# A Nanobody Against the Cysteine Protease Prp: Replacements Across the Interface

The target is the ribosomal processing cysteine protease Prp from Bacillota, and the binder is a nanobody.

Target sequence: MTKVEFFQDKKSNILGYIIDGHTGYDEYGKDIVCAAVSVLAQTGVISLQRNLKLENLTCVIKDGYIQVELPKKINDDDFKNAQIVLKTVLVGIESIMESYSGYITLKYREV

Starting nanobody sequence: DVQLQASGGGSVQAGGSLRLSCVASQNIRSLVSIGWYRQVPGSQRERVALIWGADTDYAGSVEGRFTISRDNAKNSIYLQMNNLKPEDSAVYYCRALYGTLYWGQGTQVTVSS

Here is the predicted structure of the unmutated complex.
């Protein structure tokens, strides 16, 4: 079971996400859902880093765990562009859940 | 768990209108998404309209004819269906995402020529 939480403010802006899945116990060929979520989540982090060149991005990446958070000081243009990247990851995970229900839990966490 | 109660289906002639309602058991602002899917016998359920965050999404086949809306005070969403066509005939389901997917009971929409 892969657990996904998106950090959200009171205006429905997305501030980051945590993805916590299995580590080291399953064969990769039998856990297609975990691989798909991992690729989406890592792509989100890479896009924030390389495409938007965000400084002071909070980022933790380990086996089966990805956490990313936008910096508290961020200009309006970068924030707008980051919303597109973060919403892309969210849409992708929701799309996986429609095909592979029961493998992912997805919630907001208000921060 | 999220409980969803859908209503408003019925029979109508082509060109007519219907409004579907769905009441959720909890605050719909806390849901990741909520919206409408439909299913014709022998086919998979297909997305019709979805609210997620501040955004809405429509299937191409219904865009311009269907409008999804919400009333947070009543924990309800609505689907206004205008200019209905026979191919819109289906069982319509309300769906919410909160942790996992939750489905309401279907409501039948029948559009005759």
């Amino acid at each position: 079971m892969t657990k996904v939480e998106f950090f959200q403010d009171k205006k429905s802006n997305i501030l980051g996400y945590i993805i916590d899945g299995h580590t080291g116990y399953d064969e990769y060929g039998k856990d297609i859902v975990c691989a798909a979520v991992s690729v989406l989540a890592q792509t989100g982090v890479i896009s924030l880093q390389r495409n938007l060149k965000l400084e002071n991005l909070t980022c933790v990446i380990k086996d089966g765990y990805i956490q990313v958070e936008l910096p508290k000081k961020i200009n309006d243009d970068d924030f707008k562009n980051a919303q597109i990247v973060l919403k892309t990851v969210l849409v992708g995970i929701e799309s996986i859940m429609e095909s592979y229900s029961g493998y992912i839990t997805l919630k907001y966490r208000e921060v | 768990d999220v409980q969803l109660q859908a209503s408003g289906g019925g029979s109508v002639q082509a060109g007519g209108s219907l409004r579907l309602s769905c009441v959720a058991s909890q605050n719909i602002r806390s849901l990741v998404s909520i919206g409408w899917y439909r299913q014709v016998p022998g086919s998979q359920r297909e997305r019709v309209a979805l609210i997620w965050g501040a955004d809405t999404d429509y299937a191409g086949s219904v865009e311009g004819r269907f409008t999804i809306s919400r009333d947070n005070a009543k924990n309800s969403i609505y689907l206004q269906m205008n200019n209905l066509k026979p191919e819109d005939s289906a069982v319509y389901y309300c769906r919410a995402l909160y942790g996992t997917l939750y489905w309401g009971q279907g409501t039948q929409v029948t559009v005759s020529s």

Every structure and every verdict here is a prediction model's reading of the interface, not a laboratory measurement. Residues are numbered sequentially along each chain as shown, not by an antibody numbering scheme.

## First and third loops against Glu94 and the Leu106 strand

The first mutant carries Ser33→Asn + Gly99→Val. In the parent, binder Ser33, in the first loop, hydrogen-bonds to target Glu94, while Gly99, in the third loop, forms a backbone-to-backbone hydrogen bond with target Leu106. The pair is predicted to be severely damaging, and the parent stays. The model no longer places either residue with confidence. Both new side chains are larger than the old ones, so crowding is a plausible cause, though the two effects cannot be separated.

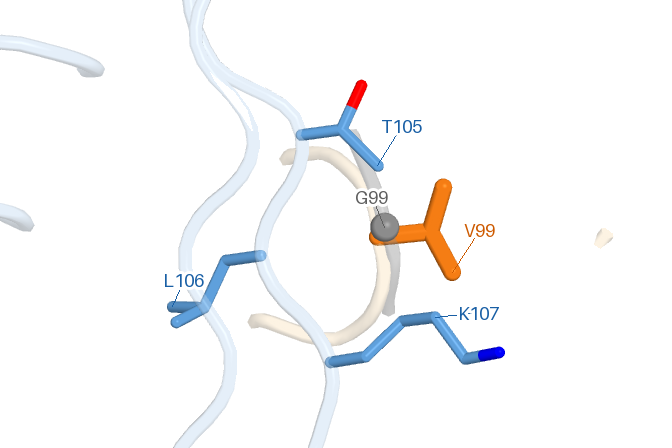
Close-up of Gly99→Val near target residues Thr105, Leu106 and Lys107, with the old side chain in gray, the new one in orange and the target's residues in blue. Dashes in these pictures mark polar contacts in a single prediction; only those that persist from model to model count as bonds in the text.

The next mutant combines Arg29→Lys + Leu97→Lys. Arg29, in the first loop, makes only slight contact with target Lys10. Leu97, in the third loop, lies against Glu94, Met97 and Leu106 of the target. Predicted affinity decreases sharply, and the parent is kept. Neither lysine has a reliable modelled position. Since Arg29→Lys preserves the charge, the likelier problem is Lys97, which brings a charge to a spot lined partly by the greasy Met97 and Leu106.

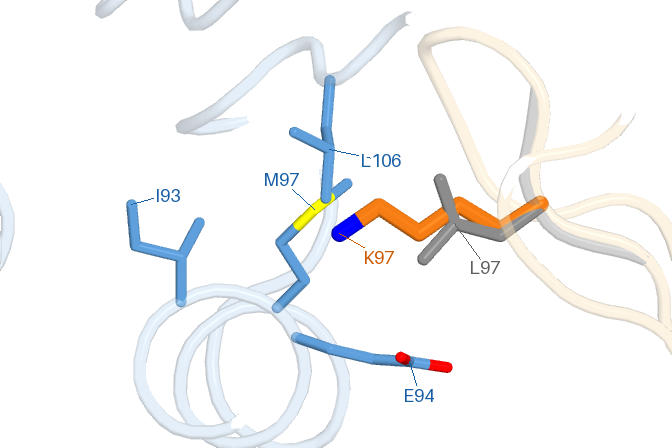
Close-up of Leu97→Lys, laid onto the earlier design's pose, with target residues Ile93, Glu94, Met97 and Leu106.

Four replacements come together in Ser33→Glu + Arg95→Lys + Tyr98→Glu + Gly99→Tyr. Besides the Ser33 and Gly99 hydrogen bonds, the parent has Arg95 in salt bridges with target Glu94 and Glu98, and Tyr98 resting on target Lys107. This mutant is expected to hurt binding badly, so nothing carries forward. None of the four new residues settles into a trustworthy position. One likely contributor is Glu33, whose negative charge would fall near the equally negative Glu94.

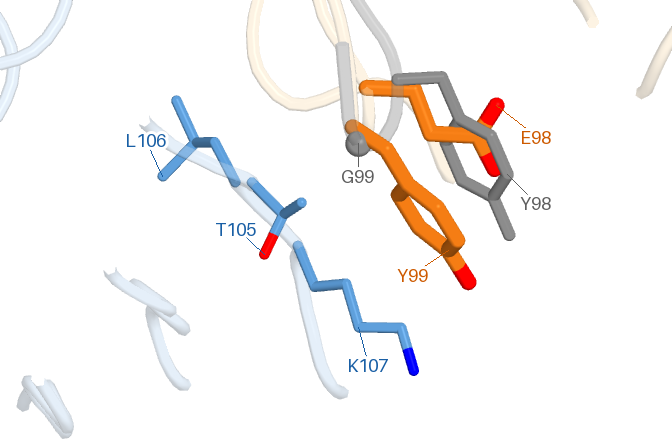
Close-up of Gly99→Tyr and Tyr98→Glu near target residues Thr105, Leu106 and Lys107.

Another four-part mutant has Ser30→Lys + Arg95→Leu + Tyr98→Arg + Leu101→Ile. Ser30 only grazes target Tyr108. Arg95 pairs with Glu94 and Glu98, Tyr98 covers Lys107, and Leu101, also in the third loop, sits against Glu98. Predicted affinity again falls by a wide margin, leaving the parent in place. The model gives no dependable contacts for the new residues. Leu95 has no charge with which to hold the two target glutamates, which probably matters, but the other three replacements may contribute.

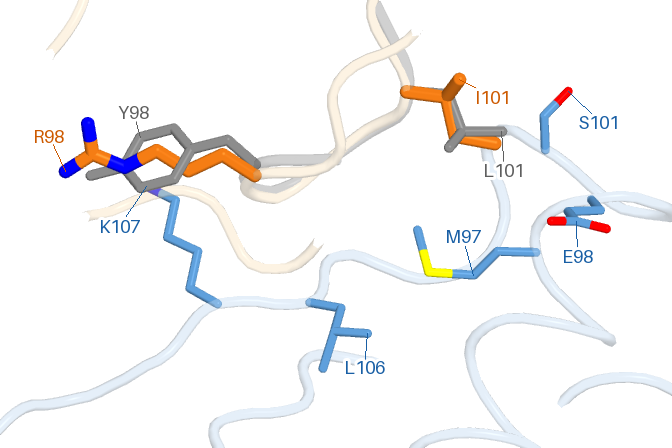
Close-up of Leu101→Ile and Tyr98→Arg, laid onto the earlier design's pose, with target residues Met97, Glu98, Ser101, Leu106 and Lys107.

Arg29→Ile + Ser33→Arg returns to the first loop. Arg29 has its slight contact with Lys10, and Ser33 its hydrogen bond to Glu94. The mutant is predicted to be highly damaging, and the parent remains. Neither residue is confidently placed afterward. Charge alone would favor Arg33 beside Glu94, so the much larger side chain at position 33 is a more plausible difficulty than its charge.

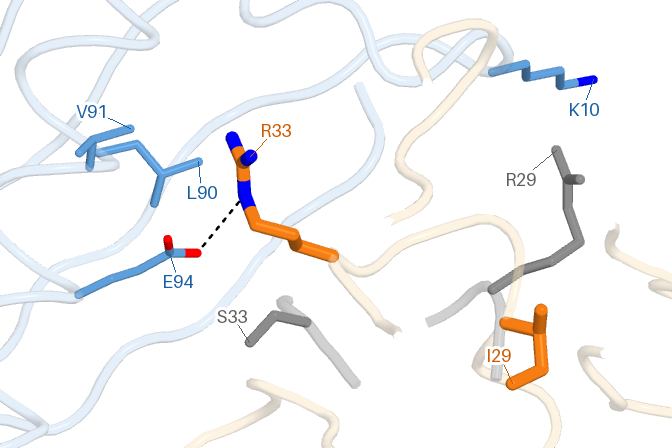
Close-up of Ser33→Arg and Arg29→Ile near target residues Lys10, Leu90, Val91 and Glu94.

## The second loop alongside its neighbors

Ser33→Thr + Trp52→Phe + Gly53→His + Arg95→Asn reaches into the second loop. There, the parent's Trp52 covers Lys87, Leu90 and Val91 on the target, while Gly53 has marginal contact with Tyr108. Ser33 and Arg95 hold their polar contacts to the target glutamates. The combination is expected to reduce affinity greatly, so the parent is unchanged. No reliable arrangement of the four residues emerges. Asn95 is polar but uncharged, so it cannot replace the salt bridges made by Arg95; that loss is a probable part of the cost.

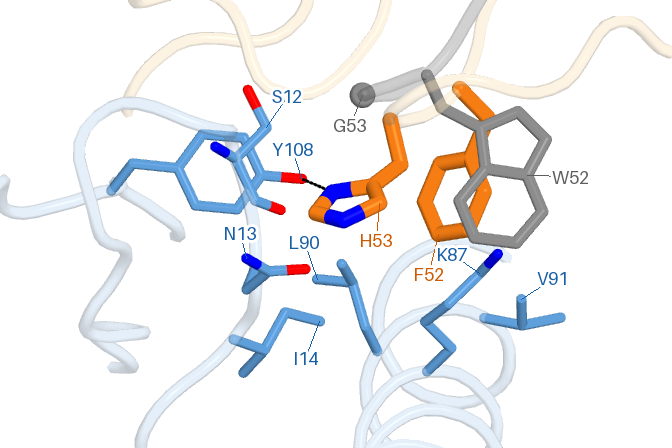
Close-up of Gly53→His and Trp52→Phe near target residues Ser12, Asn13, Ile14, Lys87, Leu90, Val91 and Tyr108.

The mutant Ser30→Trp + Leu31→Val + Val32→Glu + Gly99→Lys changes three neighbors in the first loop and one residue in the third. Ser30 and Leu31 touch Tyr108 only lightly. Val32 does more: it lies against Leu106, Lys107 and Tyr108, and its backbone hydrogen-bonds to Tyr108. Gly99 keeps its backbone bond to Leu106. The mutant is predicted to be damaging to a large degree, and the parent stands. All four replacements lack a confident position. Glu32 would swap a greasy side chain for a charged one beside Leu106, a likely but unisolated problem.

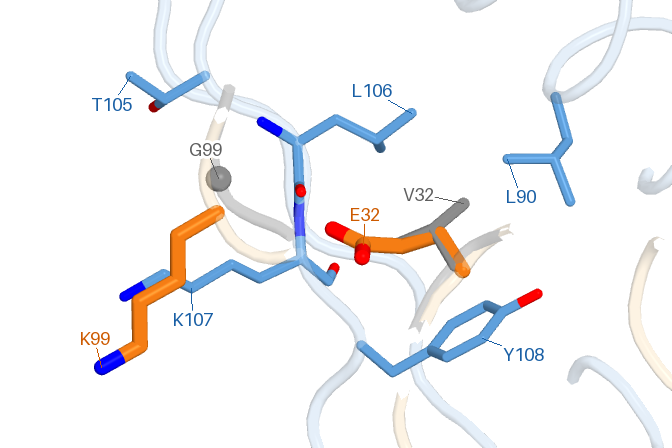
Close-up of Val32→Glu and Gly99→Lys, laid onto the earlier design's pose, with target residues Leu90, Thr105, Leu106, Lys107 and Tyr108.

Ala54→His + Thr100→Glu pairs a second-loop replacement with one in the third loop. Ala54 has only a fleeting contact with target Ser12, and Thr100 is similarly peripheral to Met97. This mutant is predicted to be advantageous, and both replacements enter the new parent. His54 now rests on Lys11 and Ser12, and its side chain hydrogen-bonds to the backbone of Lys11. Glu100 gains only weak contacts, with Met1, Met97, Ile104 and Thr105, while the unchanged Leu101 now also covers Met97. The larger, polar His54 offers the clearest explanation, although Glu100 cannot be ruled out as a contributor.

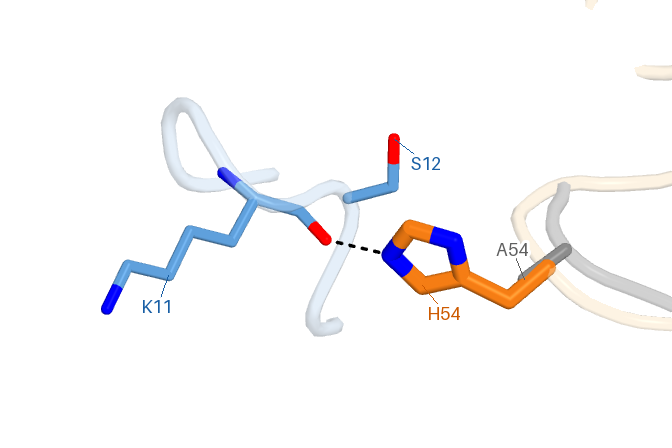
Close-up of Ala54→His near target residues Lys11 and Ser12.

## Val32 and the surrounding loops

Val32→Phe stands alone on the new parent. Val32 still lies against Leu106, Lys107 and Tyr108, with its backbone bonded to Tyr108. The replacement is expected to hurt substantially, and it is not carried forward. Phe32 has no confidently modelled contacts. Its larger aromatic side chain may not fit these surroundings, but the contacts do not establish why.

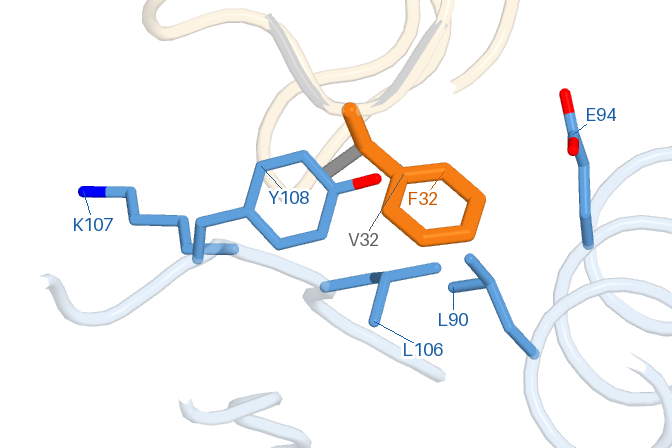
Close-up of Val32→Phe, laid onto the earlier design's pose, with target residues Leu90, Glu94, Leu106, Lys107 and Tyr108.

Ser33→Leu + Asp55→Tyr + Gly99→Asp + Leu101→Val spans all three loops. In the parent, Ser33 hydrogen-bonds to Glu94, Asp55 forms a salt bridge with Lys87, Gly99 holds the backbone of Leu106, and Leu101 covers Met97 and Glu98. Predicted affinity drops heavily, and the parent stays as it is. The model finds no reliable position for any of the replacements. Asp99 puts a charged side chain next to Leu106 where glycine had none, which may be one source of trouble among four.

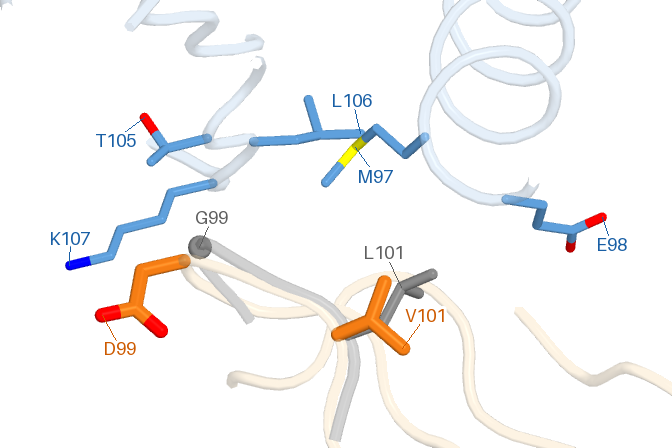
Close-up of Gly99→Asp and Leu101→Val, laid onto the earlier design's pose, with target residues Met97, Glu98, Thr105, Leu106 and Lys107.

## Position 52 and the helix residues Lys87 to Glu94

The mutant Trp52→Tyr changes the second loop alone. In the current parent, Trp52 rests on Val91 of the target. Predicted affinity increases, and Tyr52 joins the parent. Tyr52 covers Lys87, Val91 and Glu94 and adds a hydrogen bond to Glu94; the unchanged Val32 also reaches Leu90. Tyrosine keeps an aromatic ring while offering a polar group, which likely suits this mixed greasy and charged surface.

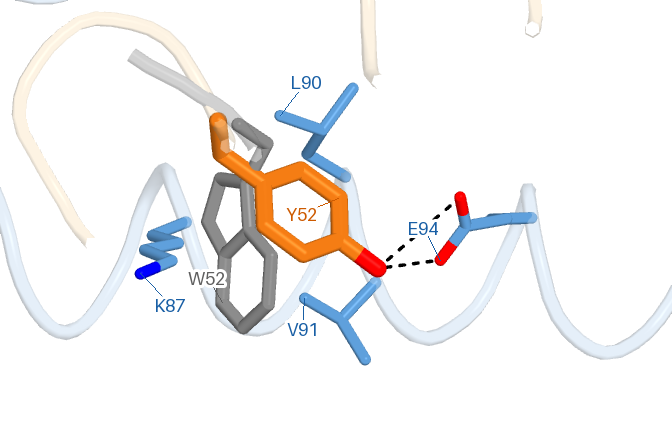
Close-up of Trp52→Tyr near target residues Lys87, Leu90, Val91 and Glu94.

Arg29→Ser + Val32→Phe + Tyr52→Arg + Leu97→Ile builds on that parent. Arg29 now has no stable contact with the target. Val32 covers Leu90, Leu106, Lys107 and Tyr108 and keeps its backbone bond to Tyr108. Tyr52 has the contacts just described, and Leu97 lies against Glu94, Met97 and Leu106. Together, the four replacements are expected to enhance affinity, and all become part of the parent.

Arg52 forms a salt bridge with Glu94 and lies against Leu90, despite sitting near the like-charged Lys87. Phe32 and Ile97 retain the side-chain contacts of their predecessors, but the backbone bond at position 32 disappears. Ser29 remains without a stable contact. Elsewhere, the backbone of His54 gains a hydrogen bond to Ser12, while Ser33 loses its bond to Glu94, and Asp55 and Tyr98 lose their contacts with Lys87 and Lys107. The opposite charges of Arg52 and Glu94 probably help, but the gain belongs to the combination.

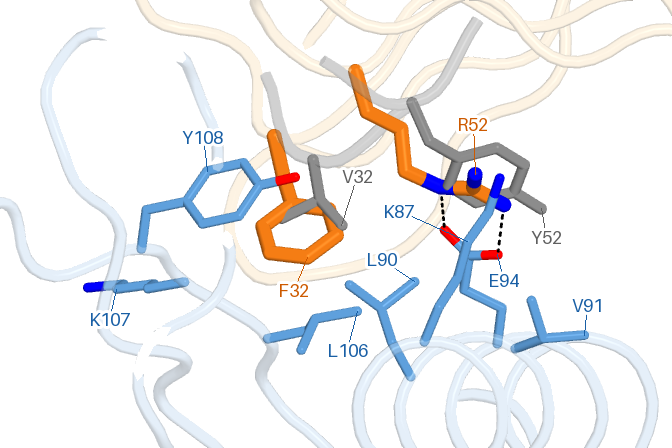
Close-up of Val32→Phe and Tyr52→Arg near target residues Lys87, Leu90, Val91, Glu94, Leu106, Lys107 and Tyr108.

## The third loop over Met97 and Leu106

Asp57→Ala + Arg95→Leu + Ile97→Asn + Gly99→Thr mostly alters the third loop. Asp57, in the second loop, has a minor contact with Lys87. Arg95 bridges Glu94 and Glu98, Ile97 covers Glu94, Met97 and Leu106, and Gly99 bonds to the Leu106 backbone. The mutant is predicted to be profoundly damaging, so the parent is retained. None of the new residues is placed with confidence. The loss of positive charge at position 95 is a likely factor, but its share cannot be isolated.

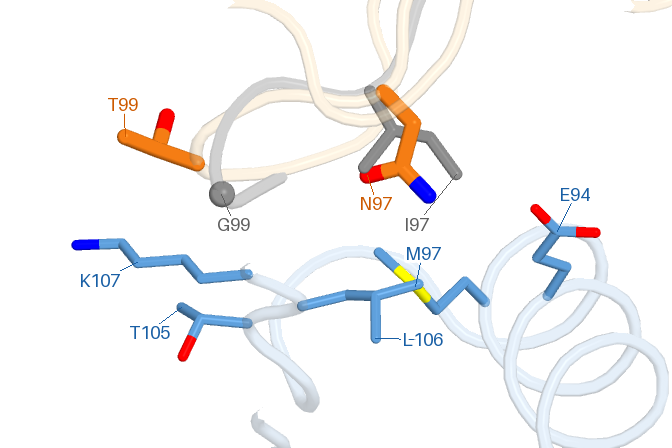
Close-up of Ile97→Asn and Gly99→Thr, laid onto the earlier design's pose, with target residues Glu94, Met97, Thr105, Leu106 and Lys107.

Ile97→Tyr tests that position by itself. Ile97 has the same three target neighbors: Glu94, Met97 and Leu106. The replacement is expected to reduce affinity markedly, and Ile97 stays in the parent. Tyr97 has no dependable modelled contacts. A larger side chain with a polar group is probably a poor substitute for compact, greasy isoleucine here.

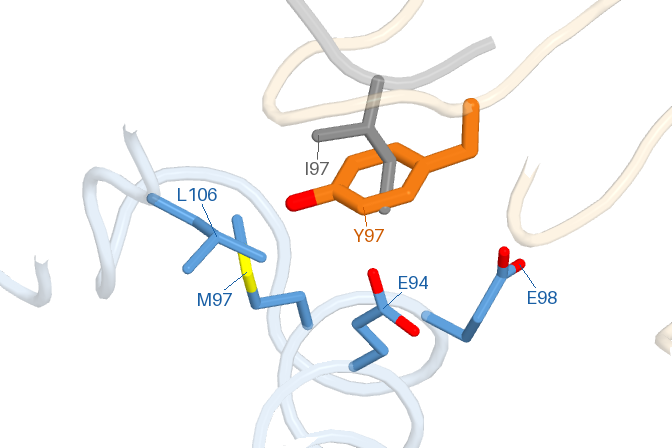
Close-up of Ile97→Tyr near target residues Glu94, Met97, Glu98 and Leu106.

## Phe32 and Leu101

Phe32→Asn + Leu101→Ile joins the first and third loops. Phe32 covers Leu90, Leu106, Lys107 and Tyr108; Leu101 lies against Met97 and Glu98. Predicted affinity decreases, and neither replacement is adopted. Asn32 retains only its contact with Tyr108, whereas Ile101 keeps both of its predecessor's neighbors. The smaller, more polar asparagine is therefore the likelier source of the loss, though the pair was not separated.

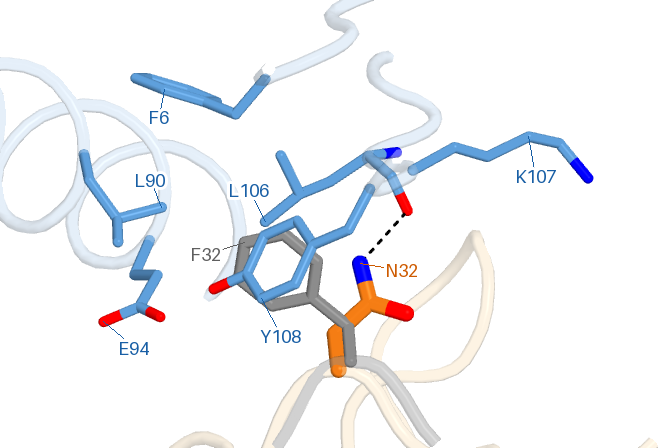
Close-up of Phe32→Asn near target residues Phe6, Leu90, Glu94, Leu106, Lys107 and Tyr108.

## The second loop from Leu50 to Asp55

In Arg52→Glu + Asp55→Ser, the first replacement reverses a charge. Arg52 pairs with Glu94, lies against Leu90 and sits near Lys87, while Asp55 has only slight contact with Ser12. The mutant is predicted to be damaging, and the parent remains. Glu52 ends up close to Glu94 and loses the contact with Leu90; Ser55 keeps the slight contact with Ser12. Repulsion between the two negative charges is the probable main cost.

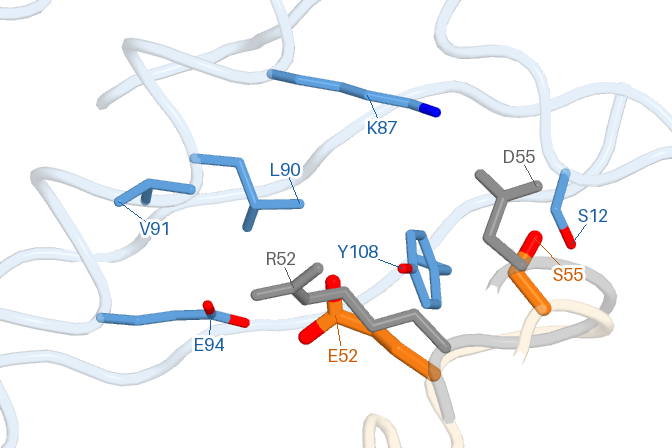
Close-up of Arg52→Glu and Asp55→Ser near target residues Ser12, Lys87, Leu90, Val91, Glu94 and Tyr108.

Arg52→Met + Asp55→Tyr changes the same two positions, with the same parent contacts at stake. Predicted affinity falls steeply, so both original residues stay. Met52 covers Leu90 and Tyr108, and Tyr55 gains a hydrogen bond to Gln83 and contact with Lys87. These additions do not translate into a better prediction. Uncharged methionine cannot pair with Glu94, which may account for part of the fall.

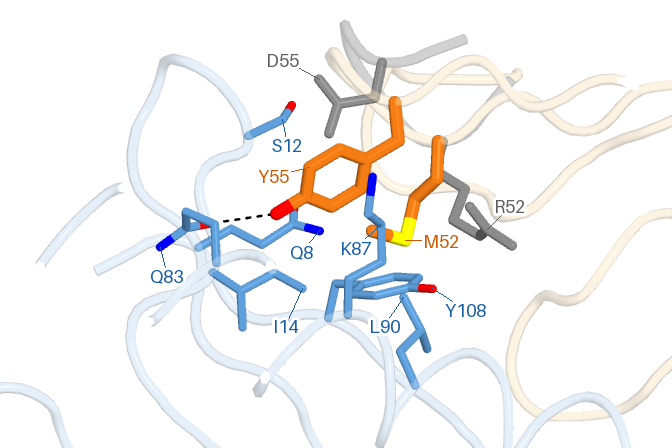
Close-up of Arg52→Met and Asp55→Tyr near target residues Gln8, Ser12, Ile14, Gln83, Lys87, Leu90 and Tyr108.

Leu50→Trp + Gly53→Pro affects two second-loop residues with light contacts: Leu50 with Glu94, and Gly53 with Ser12. The mutant is expected to hurt binding severely, and the parent is unchanged. Trp50 loses its stable contact. Pro53 lies against Tyr108 and gains a backbone hydrogen bond to Ser12, but the backbone of His54 loses its own bond to that residue. This near exchange does not explain so large a decline.

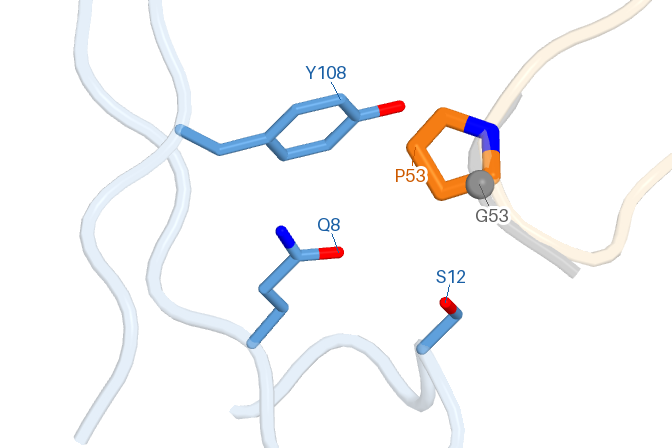
Close-up of Gly53→Pro near target residues Gln8, Ser12 and Tyr108.

## The complete interface

The overall best is the parent that came from Arg29→Ser + Val32→Phe + Tyr52→Arg + Leu97→Ile. It also carries His54 and Glu100, and it is predicted to bind far better than the starting nanobody, with a confidently modelled interface.

Final nanobody sequence: DVQLQASGGGSVQAGGSLRLSCVASQNISSLFSIGWYRQVPGSQRERVALIRGHDTDYAGSVEGRFTISRDNAKNSIYLQMNNLKPEDSAVYYCRAIYGELYWGQGTQVTVSS

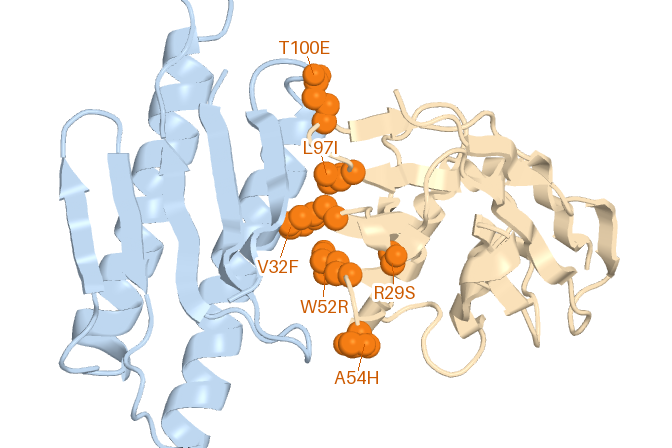
The whole final complex, with the target in pale blue, the binder in pale orange and the side chains that differ from the start shown as orange spheres.

## What this target wants from a binder

The predictions favor positive charge facing target Glu94 and Glu98. Arg95 bridges both, and every mutant that replaces it fares much worse, though always alongside other changes. At position 52, tyrosine improves on tryptophan by itself, and arginine appears in the best design. Glutamate and methionine fare worse there, each paired with a change at Asp55. Negative charge near Glu94 is best avoided.

The third loop also needs a compact, greasy residue at position 97, over Met97 and Leu106. Leucine and isoleucine both serve; tyrosine alone is predicted to be damaging, as are the combinations containing lysine or asparagine. Gly99 is best left alone: its backbone meets Leu106, and every mutant giving it a side chain scores poorly, always in company. Leu101 covers Met97 and Glu98, but its best side chain remains unresolved.

In the first loop, phenylalanine at position 32 offers broad contact with Leu90, Leu106, Lys107 and Tyr108. Its value depends on context, because the same replacement is predicted to hurt in an earlier parent. Ser33 is safest kept, since all the mutants that enlarge it do badly, though none isolates it. In the second loop, His54 suits the Lys10 to Ser12 stretch through polar contacts, while Gly53 has no favorable replacement here. Tyr37, in the framework, hydrogen-bonds to Glu98 and is untested, so keeping it is the cautious choice.